# Side chains at the interface of a minibinder and Fucolectin-1-like

Our target is Fucolectin-1-like from Perciformes, possibly a single domain of the protein.

Target sequence: MEGQYVTIVIRGRAEFLTLCEVEVTVQPSGTINIAKGGKVTQSSIAFYGYPQRAVDGNLASSYTQKSCTHTRKQRNPWWRLDLQKTYRINTVTITNRKDCCSDRINGAEIRVGNSLHGRPNPICAVISSIEAGTSKTFECNGMEGQYVTIVIRGRREFLTLCEVEVTGTEAK

Starting binder: DEELYRMYMAFLRLVEAAGFSPKIAKPLIESFENFLQRIAKLRRGEFNEEADDLLNPWYRRYQ

This is the structural model for those sequences.
């Protein structure tokens, strides 16, 4: 969000506005997590691990904390973020599950592009590993796309993601 | 599916409370995940483990 002014208003009624402290932080364009504004889907759902859990801003990484996605065990499981506009993608940051199974993500591909039904979108990065309960940032170097997809190709596996954060700027 | 979810959550808590090393905990949890997925498939009348694969559009594109 860009702006010259920050305004706090109570609409629709007469009230006293009382604030103890207001802190405003300005961040450069392209460093803000744009994943929260997107629509998410995934190939399947198990154990109530809805795809929205990866973009809810909750970095908790134990499954019992209800902040991780979970697919069924299937070949080529995927999770997809639809940014609803084409962006130049700078980074993708993935928080991996802590309580179990941190190596199930190994070899997963981060793909960025505009294709939904055609040929696969280009690879931004291949996830070699992410240590249990930690986050790892991958550089996509301005790759353009509306869709960010994480997929495990070529084997039957569960896909679990505790947070996916994306930075980038709108493409014109 | 709520029953299977509660079973999964309870199992995860038991493994944590038991203090198993990750080397022991991982195969236990993964075996339980596979077991619960099998139950879910049987409840849906699915006898073919490939059913989820056939509904996955990535699967068809890379065969």
């Amino acid at each position: 969000m860009e702006g010259q002014y920050v305004t706090i208003v109570i609409r629709g009624r007469a009230e006293f506005l009382t604030l103890c402290e207001v802190e405003v932080t300005v961040q450069p364009s392209g460093t803000i997590n744009i994943a929260k504004g997107g629509k998410v889907t995934q190939s399947s759902i198990a154990f109530y691990g809805y795809p929205q859990r990866a973009v809810d801003g909750n970095l908790a990484s134990s499954y019992t904390q209800k902040s991780c996605t979970h697919t069924r065990k299937q070949r080529n499981p995927w999770w997809r973020l639809d940014l609803q506009k084409t962006y130049r993608i700078n980074t993708v940051t993935i928080t991996n599950r802590k309580d179990c199974c941190s190596d199930r993500i190994n070899g997963a591909e981060i793909r960025v592009g505009n294709s939904l039904h055609g040929r696969p979108n280009p690879i931004c990065a291949v996830i070699s590993s992410i240590e249990a309960g930690t986050s790892k940032t991958f550089e996509c170097n301005g790759m353009e796309g509306q869709y960010v997809t994480i997929v495990i190709r070529g084997r039957r596996e569960f896909l679990t993601l505790c947070e996916v954060e994306v930075t980038g700027t709108e493409a014109k | 599916d709520e029953e299977l979810y509660r079973m999964y959550m309870a199992f995860l808590r038991l493994v944590e409370a038991a203090g198993f090393s990750p080397k022991i905990a991982k195969p236990l949890i993964e075996s339980f995940e596979n077991f619960l997925q099998r139950i879910a498939k049987l409840r849906r009348g699915e006898f073919n483990e490939e059913a989820d694969d056939l509904l996955n559009p990535w699967y068809r594109r890379y065969q």

Every structure and every effect on binding that follows is computed, and none has been measured.

## The binder's helical face

We begin with the starting binder as our parent and make the replacement E30D. Glu30, in the binder's second helix, rests against the target's Cys101 and forms a salt bridge with its Arg104, close to the like charge of its Asp103. The replacement is predicted to be deleterious. Aspartate keeps the salt bridge and is no longer near Asp103, but it gives up the contact with Cys101. Glutamate's extra methylene probably supplies useful packing, so we keep the parent.

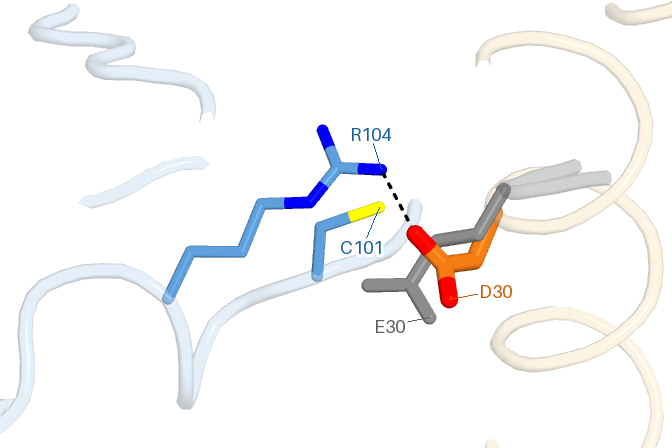
E30D beside the target's Cys101 and Arg104, with the old side chain in gray, the new one in orange and target residues in blue. These views use one predicted model apiece and draw its polar contacts as dashes; the text goes by what most predictions agree on, which may be fewer bonds.

Now take L12Y, in the first helix, where the binder's leucine lies against the target's Tyr63 and Thr64. Here the prediction is strongly deleterious. The mutant cannot be placed on the target with any certainty, so we have no new contacts to examine. A reasonable guess is that a long, rigid ring will not fit where leucine does. Leu12 stays.

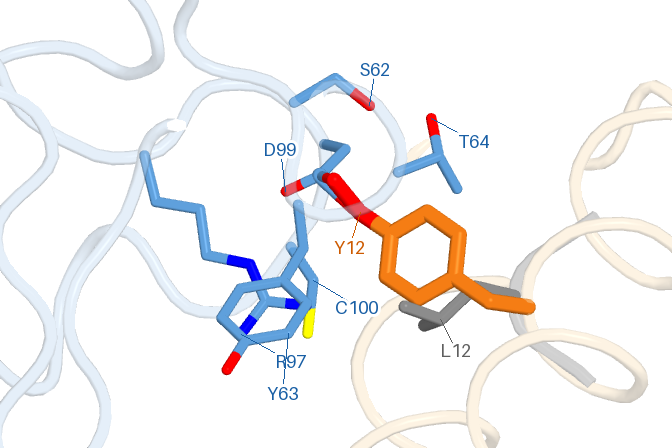
L12Y among the target's Tyr63, Thr64, Arg97, Asp99 and Cys100.

One turn back along that helix, we have M9E. The binder's methionine touches the target's Tyr63, Thr64 and Lys66. This replacement is predicted to be neutral. Glutamate retains only the Thr64 contact, which suggests that methionine's wider reach contributes little. With nothing gained, the parent stands.

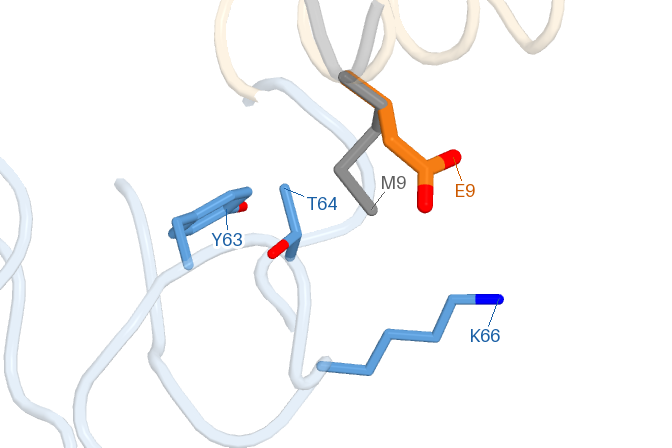
M9E next to the target's Tyr63, Thr64 and Lys66.

Our next mutant combines Y5W, D52S and P57G. The binder's Tyr5, in the first helix, leans on the target's Phe47 and Tyr48. Asp52, in the third helix, lies along the target's Arg72 and pairs with its charge, while Pro57, in the tail, grazes the target's Trp78. Together they are predicted to be deleterious, and we set them aside.

Tryptophan keeps both aromatic partners and also reaches the target's Lys66, but neither Ser52 nor Gly57 holds on to anything. The binder's Glu49 and Asp53 also lose hydrogen bonds, to the target's Arg156 and Arg75 respectively. A loosened third helix could explain the result, though we cannot blame any one replacement.

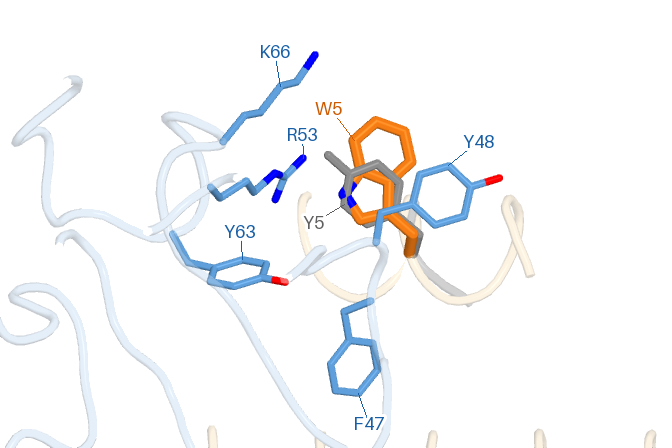
Y5W with the target's Phe47, Tyr48, Arg53, Tyr63 and Lys66.

Back in the second helix, consider E33D. The binder's Glu33 is well connected: it touches the target's Phe47 and Phe158, hydrogen bonds to His70, and forms salt bridges with Arg97 and Arg104. Shortening it is predicted to be deleterious.

Aspartate still reaches His70, Arg104 and Phe158, but misses Arg97 and Phe47. Nearby, the binder's Lys26 and Glu30 lose their salt bridges, and a new hydrogen bond from its Glu16 to the target's Thr64 apparently does not compensate. The site seems to need glutamate's length to serve both arginines, so Glu33 remains.

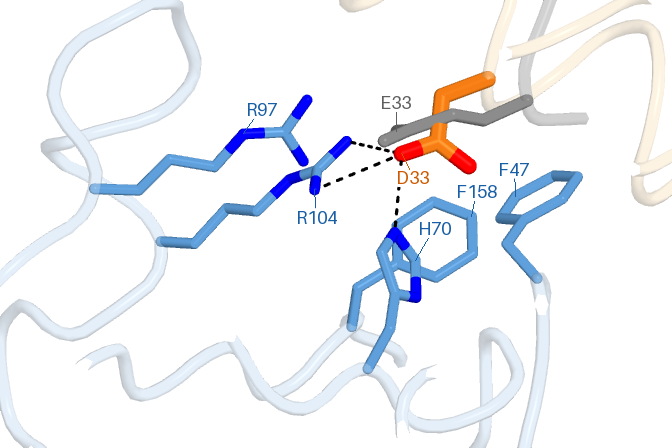
E33D surrounded by the target's Phe47, His70, Arg97, Arg104 and Phe158.

## The tail at Arg61

Let's move to the binder's C-terminal loop and R61E. Arg61 makes a hydrogen bond to the backbone of the target's His117. Reversing the charge is predicted to be neutral. Glutamate settles against the target's Gly118 and bonds to its backbone instead, so one backbone contact may simply stand in for another. The parent is unchanged.

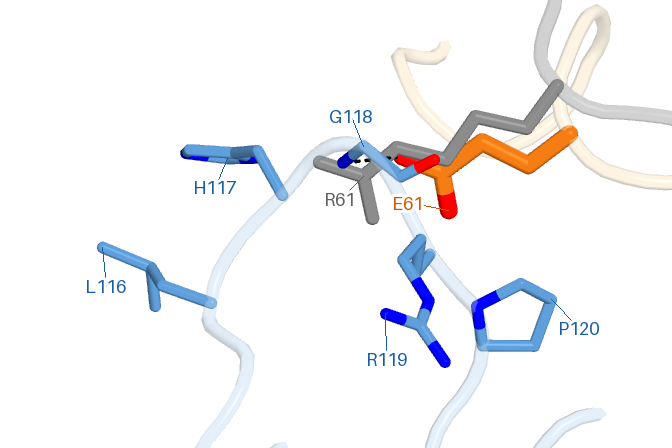
R61E alongside the target loop from Leu116 to Pro120.

What about R61H, which puts a ring in place of that same arginine and its bond to His117? Again the predicted effect is neutral. Histidine also touches the target's Gly118 and bonds to its backbone, while the binder's Trp58 slips away from the target's Val151. This position appears to accept quite different polar side chains, and we carry on with arginine.

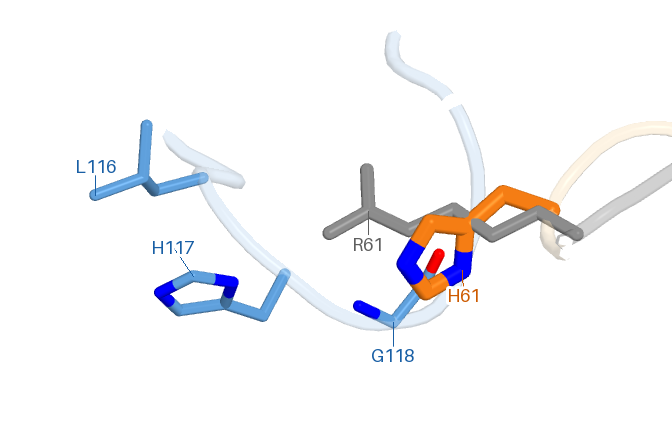
R61H near the target's Leu116, His117 and Gly118.

## Around the first helix

Here M9E returns, together with L14A and L55A. Met9, as we saw, meets the target's Tyr63, Thr64 and Lys66. Neither Leu14, in the binder's first helix, nor Leu55, in its third, has a lasting contact with the target. The combination is predicted to be neutral. Glu9 only brushes Thr64 and Lys66, and the alanines stay clear of the target. Little that matters seems to have been removed, and the parent stays.

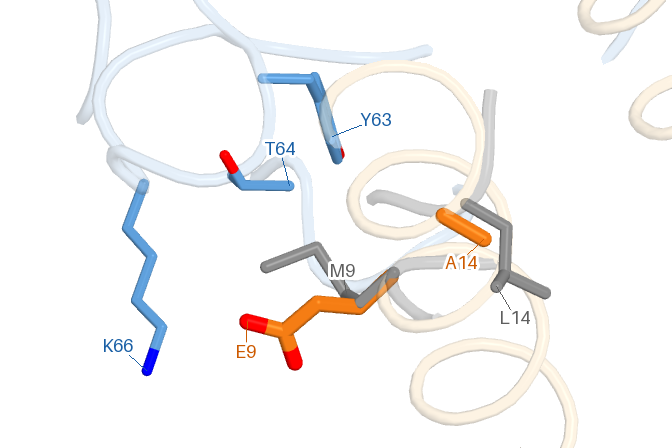
M9E and L14A, with the target's Tyr63, Thr64 and Lys66.

With R13K we exchange one positive side chain for another, where the binder's arginine just skims the target's Thr64. This one comes out neutral in the prediction. Lysine sits more firmly against Thr64, and the binder's Lys26 and Arg61 pick up contacts with the target's Asp103 and Arg119 respectively. Added contacts, then, need not mean a better design, and we keep Arg13.

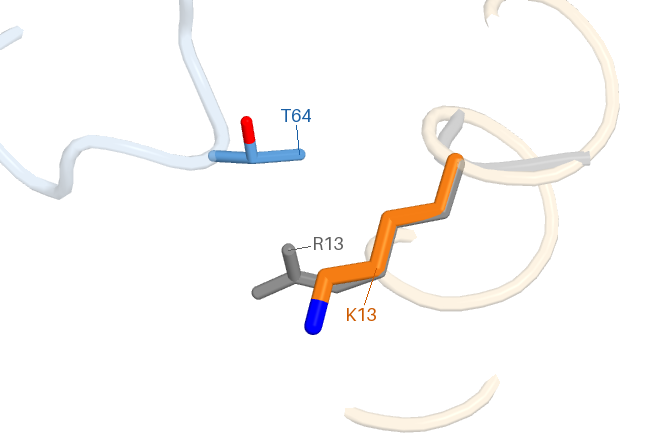
R13K beside the target's Thr64.

Next is Y5K, at the binder tyrosine that lies against the target's Phe47 and Tyr48. The replacement is predicted to be strongly deleterious, and no reliable bound arrangement emerges. Tryptophan at least preserved those contacts, whereas a flexible, charged lysine is probably a poor partner for an aromatic patch. Tyr5 is retained.

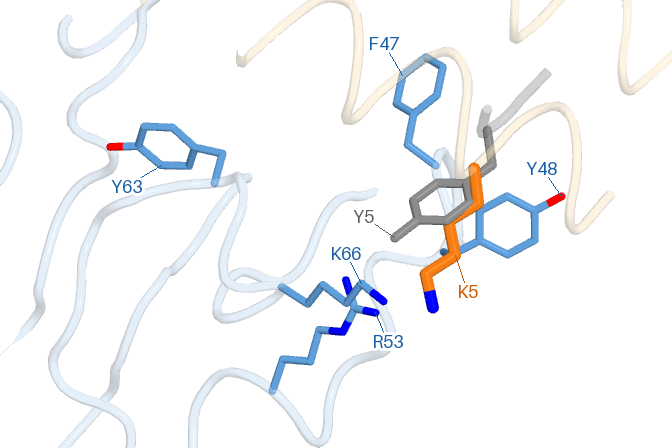
Y5K with the target's Phe47, Tyr48, Arg53, Tyr63 and Lys66.

## The third helix and the ends of the chain

Now look at D53N. Asp53, in the binder's third helix, rests on the target's Arg75, hydrogen bonds to its backbone, and forms a salt bridge with the target's Arg156. Swapping the acid for an amide is predicted to be deleterious.

Asparagine makes no persistent contact. The binder's Glu30 and Asp52 lose their salt bridges too, and its Glu49 loses the bond to Arg156, although its Arg44 now touches the target's Arg72. Since the shape has hardly changed, negative charge is probably what holds this helix against the arginines. We stay with aspartate.

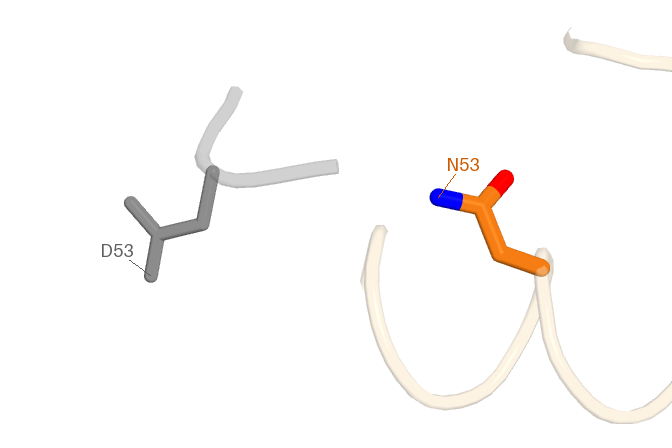
D53N, with the old binder laid onto the new pose and no target residue close enough to draw.

The next mutant carries Y8M, N56Y and W58Y. The binder's Tyr8 touches the target's Phe47 and Tyr63 and hydrogen bonds to Arg97. In the binder's tail, Asn56 bonds to the target's Trp78 and to the backbone of Arg75 and Asn76, while Trp58 covers the target's Trp78, Arg111, Pro120, Thr149 and Val151.

This set is predicted to be strongly deleterious, leaving no trustworthy model of the complex. Losing the hydrogen bonds of Tyr8 or Asn56 could be responsible, but we cannot separate the three replacements. None goes forward.

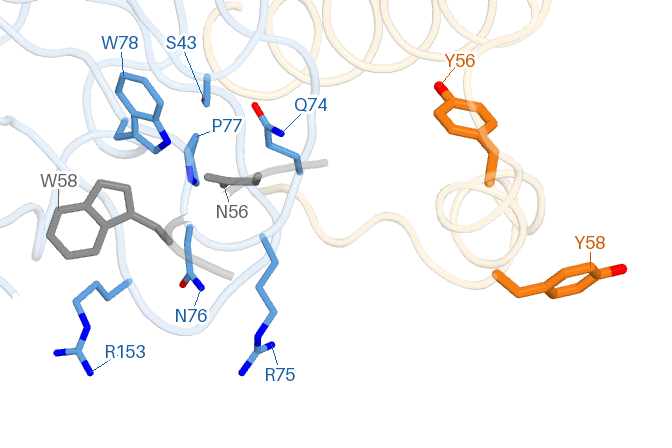
W58Y and N56Y, with the mutant laid onto the parent's pose, near the target's Gln74, Arg75, Asn76, Trp78 and Arg153.

At the binder's N-terminus we have D1L, where aspartate makes only glancing contact with the target's Tyr48. The predicted effect is deleterious. Leucine touches Tyr48 just as lightly, and the binder's Lys26 gains a contact with the target's Asp103. These contacts do not explain the result. We keep Asp1.

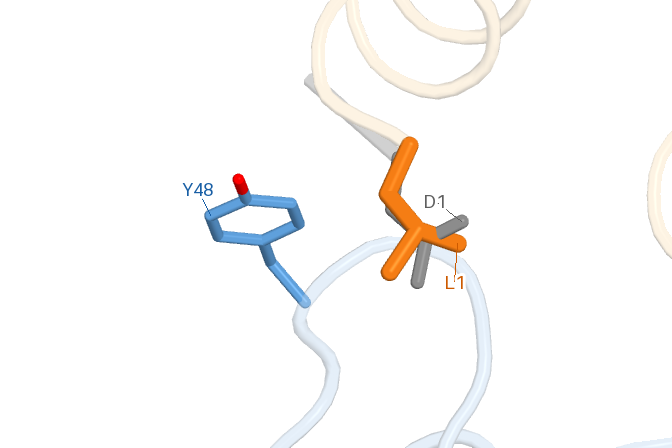
D1L next to the target's Tyr48.

Now we combine M9E, N48S and W58E. Met9 touches the target's Tyr63, Thr64 and Lys66. The binder's Asn48, in the loop before the third helix, has no stable partner on the target, and its Trp58 spreads over the patch around the target's Trp78 and Pro120. This mutant is predicted to be beneficial, and it becomes the parent with all three replacements.

Glu9 touches Thr64, and Ser48 stays off the target. Glu58 gives up most of tryptophan's footprint, but keeps Trp78 and forms a salt bridge with the target's Arg80. Elsewhere, the binder's Glu2 gains contact with the target's Tyr48. The salt bridge is an appealing explanation, especially as M9E alone is predicted to be neutral, but no mutant isolates it.

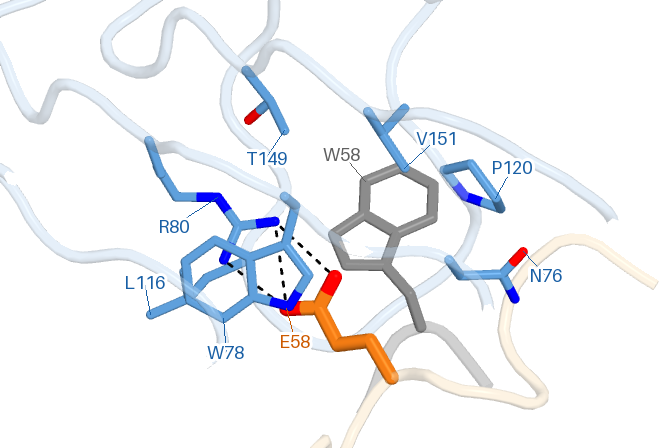
W58E among the target's Asn76, Trp78, Arg80, Leu116, Pro120, Thr149 and Val151.

## Near the target's Arg72 and Arg156

On this new parent we revisit L55A. The binder's Leu55 now lies against the target's Arg72. Trimming it is predicted to be beneficial, so the mutant takes over as parent.

Alanine only brushes the target's Ser43, Arg72 and Gln74, while the binder's Arg61 gains contacts with the target's Ser115, Leu116 and His117. Less bulk may let the helix and tail settle more comfortably. Recall that L55A was part of a neutral combination when Leu55 was clear of the target, so its value may depend on the surrounding design.

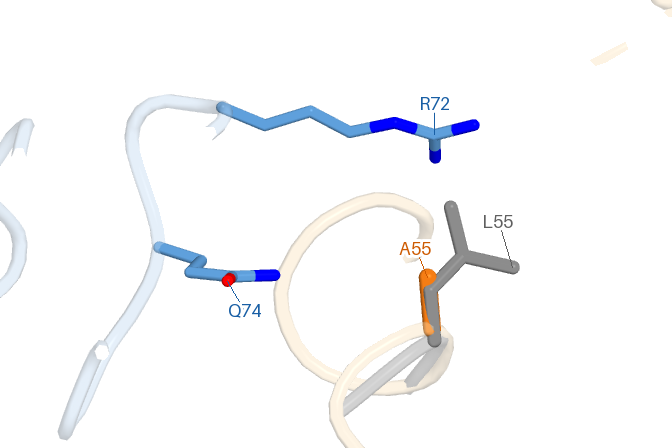
L55A beside the target's Arg72 and Gln74.

Then comes K41R, in the binder's second helix, where the parent's lysine has no consistent contact with the target. The prediction is that this replacement is beneficial, and we carry it forward. Yet Arg41 sits near the like charge of the target's Arg156, and the binder's Arg61 loses some of its new contacts. Nothing in the contacts accounts for the gain.

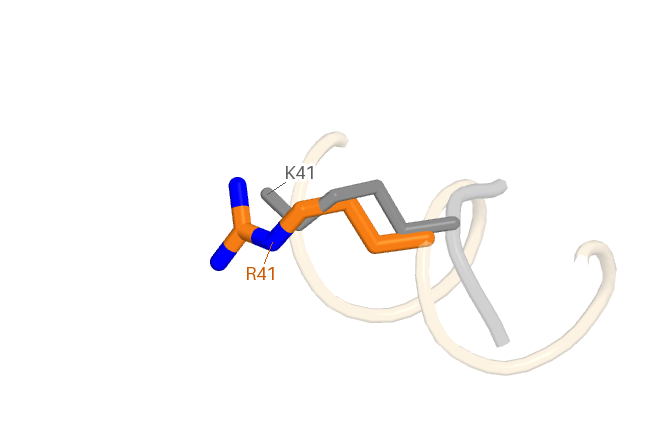
K41R, with no target residue close enough to draw.

## The whole interface

That mutant is the best design overall, carrying M9E, K41R, N48S, L55A and W58E. It is predicted to be a large improvement on the starting binder, and its interface is modelled with confidence.

Final binder: DEELYRMYEAFLRLVEAAGFSPKIAKPLIESFENFLQRIARLRRGEFSEEADDLANPEYRRYQ

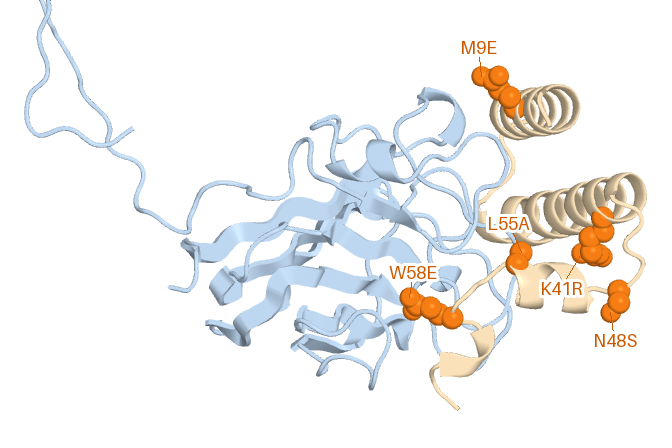
The final complex, with the target in pale blue, the binder in pale orange and the side chains that differ from the start as orange spheres.

So what does this target want? Against its Phe47, Tyr48, Tyr63 and Thr64, the predictions favor an aromatic residue at binder position 5 and a compact hydrophobic one at 12. Tyr8 and Asn56 are well connected and look worth keeping, though neither is tested alone. Positions 9, 13 and 61 tolerate the polar alternatives tried.

Toward the target's arginines, the predictions favor acids of the right length: glutamate at binder positions 30 and 33, facing Arg104 and, for Glu33, Arg97, and aspartate at 53, facing Arg156. Asp52 by Arg72 and Glu58 by Arg80 fit that pattern, although the evidence comes from combined replacements. In the final setting, alanine at 55 and arginine at 41 are also preferred.

The changes to avoid, by these predictions, are lysine at binder position 5, a bulky ring at 12, leucine at 1, shorter acids at 30 and 33, and loss of the charge at 53.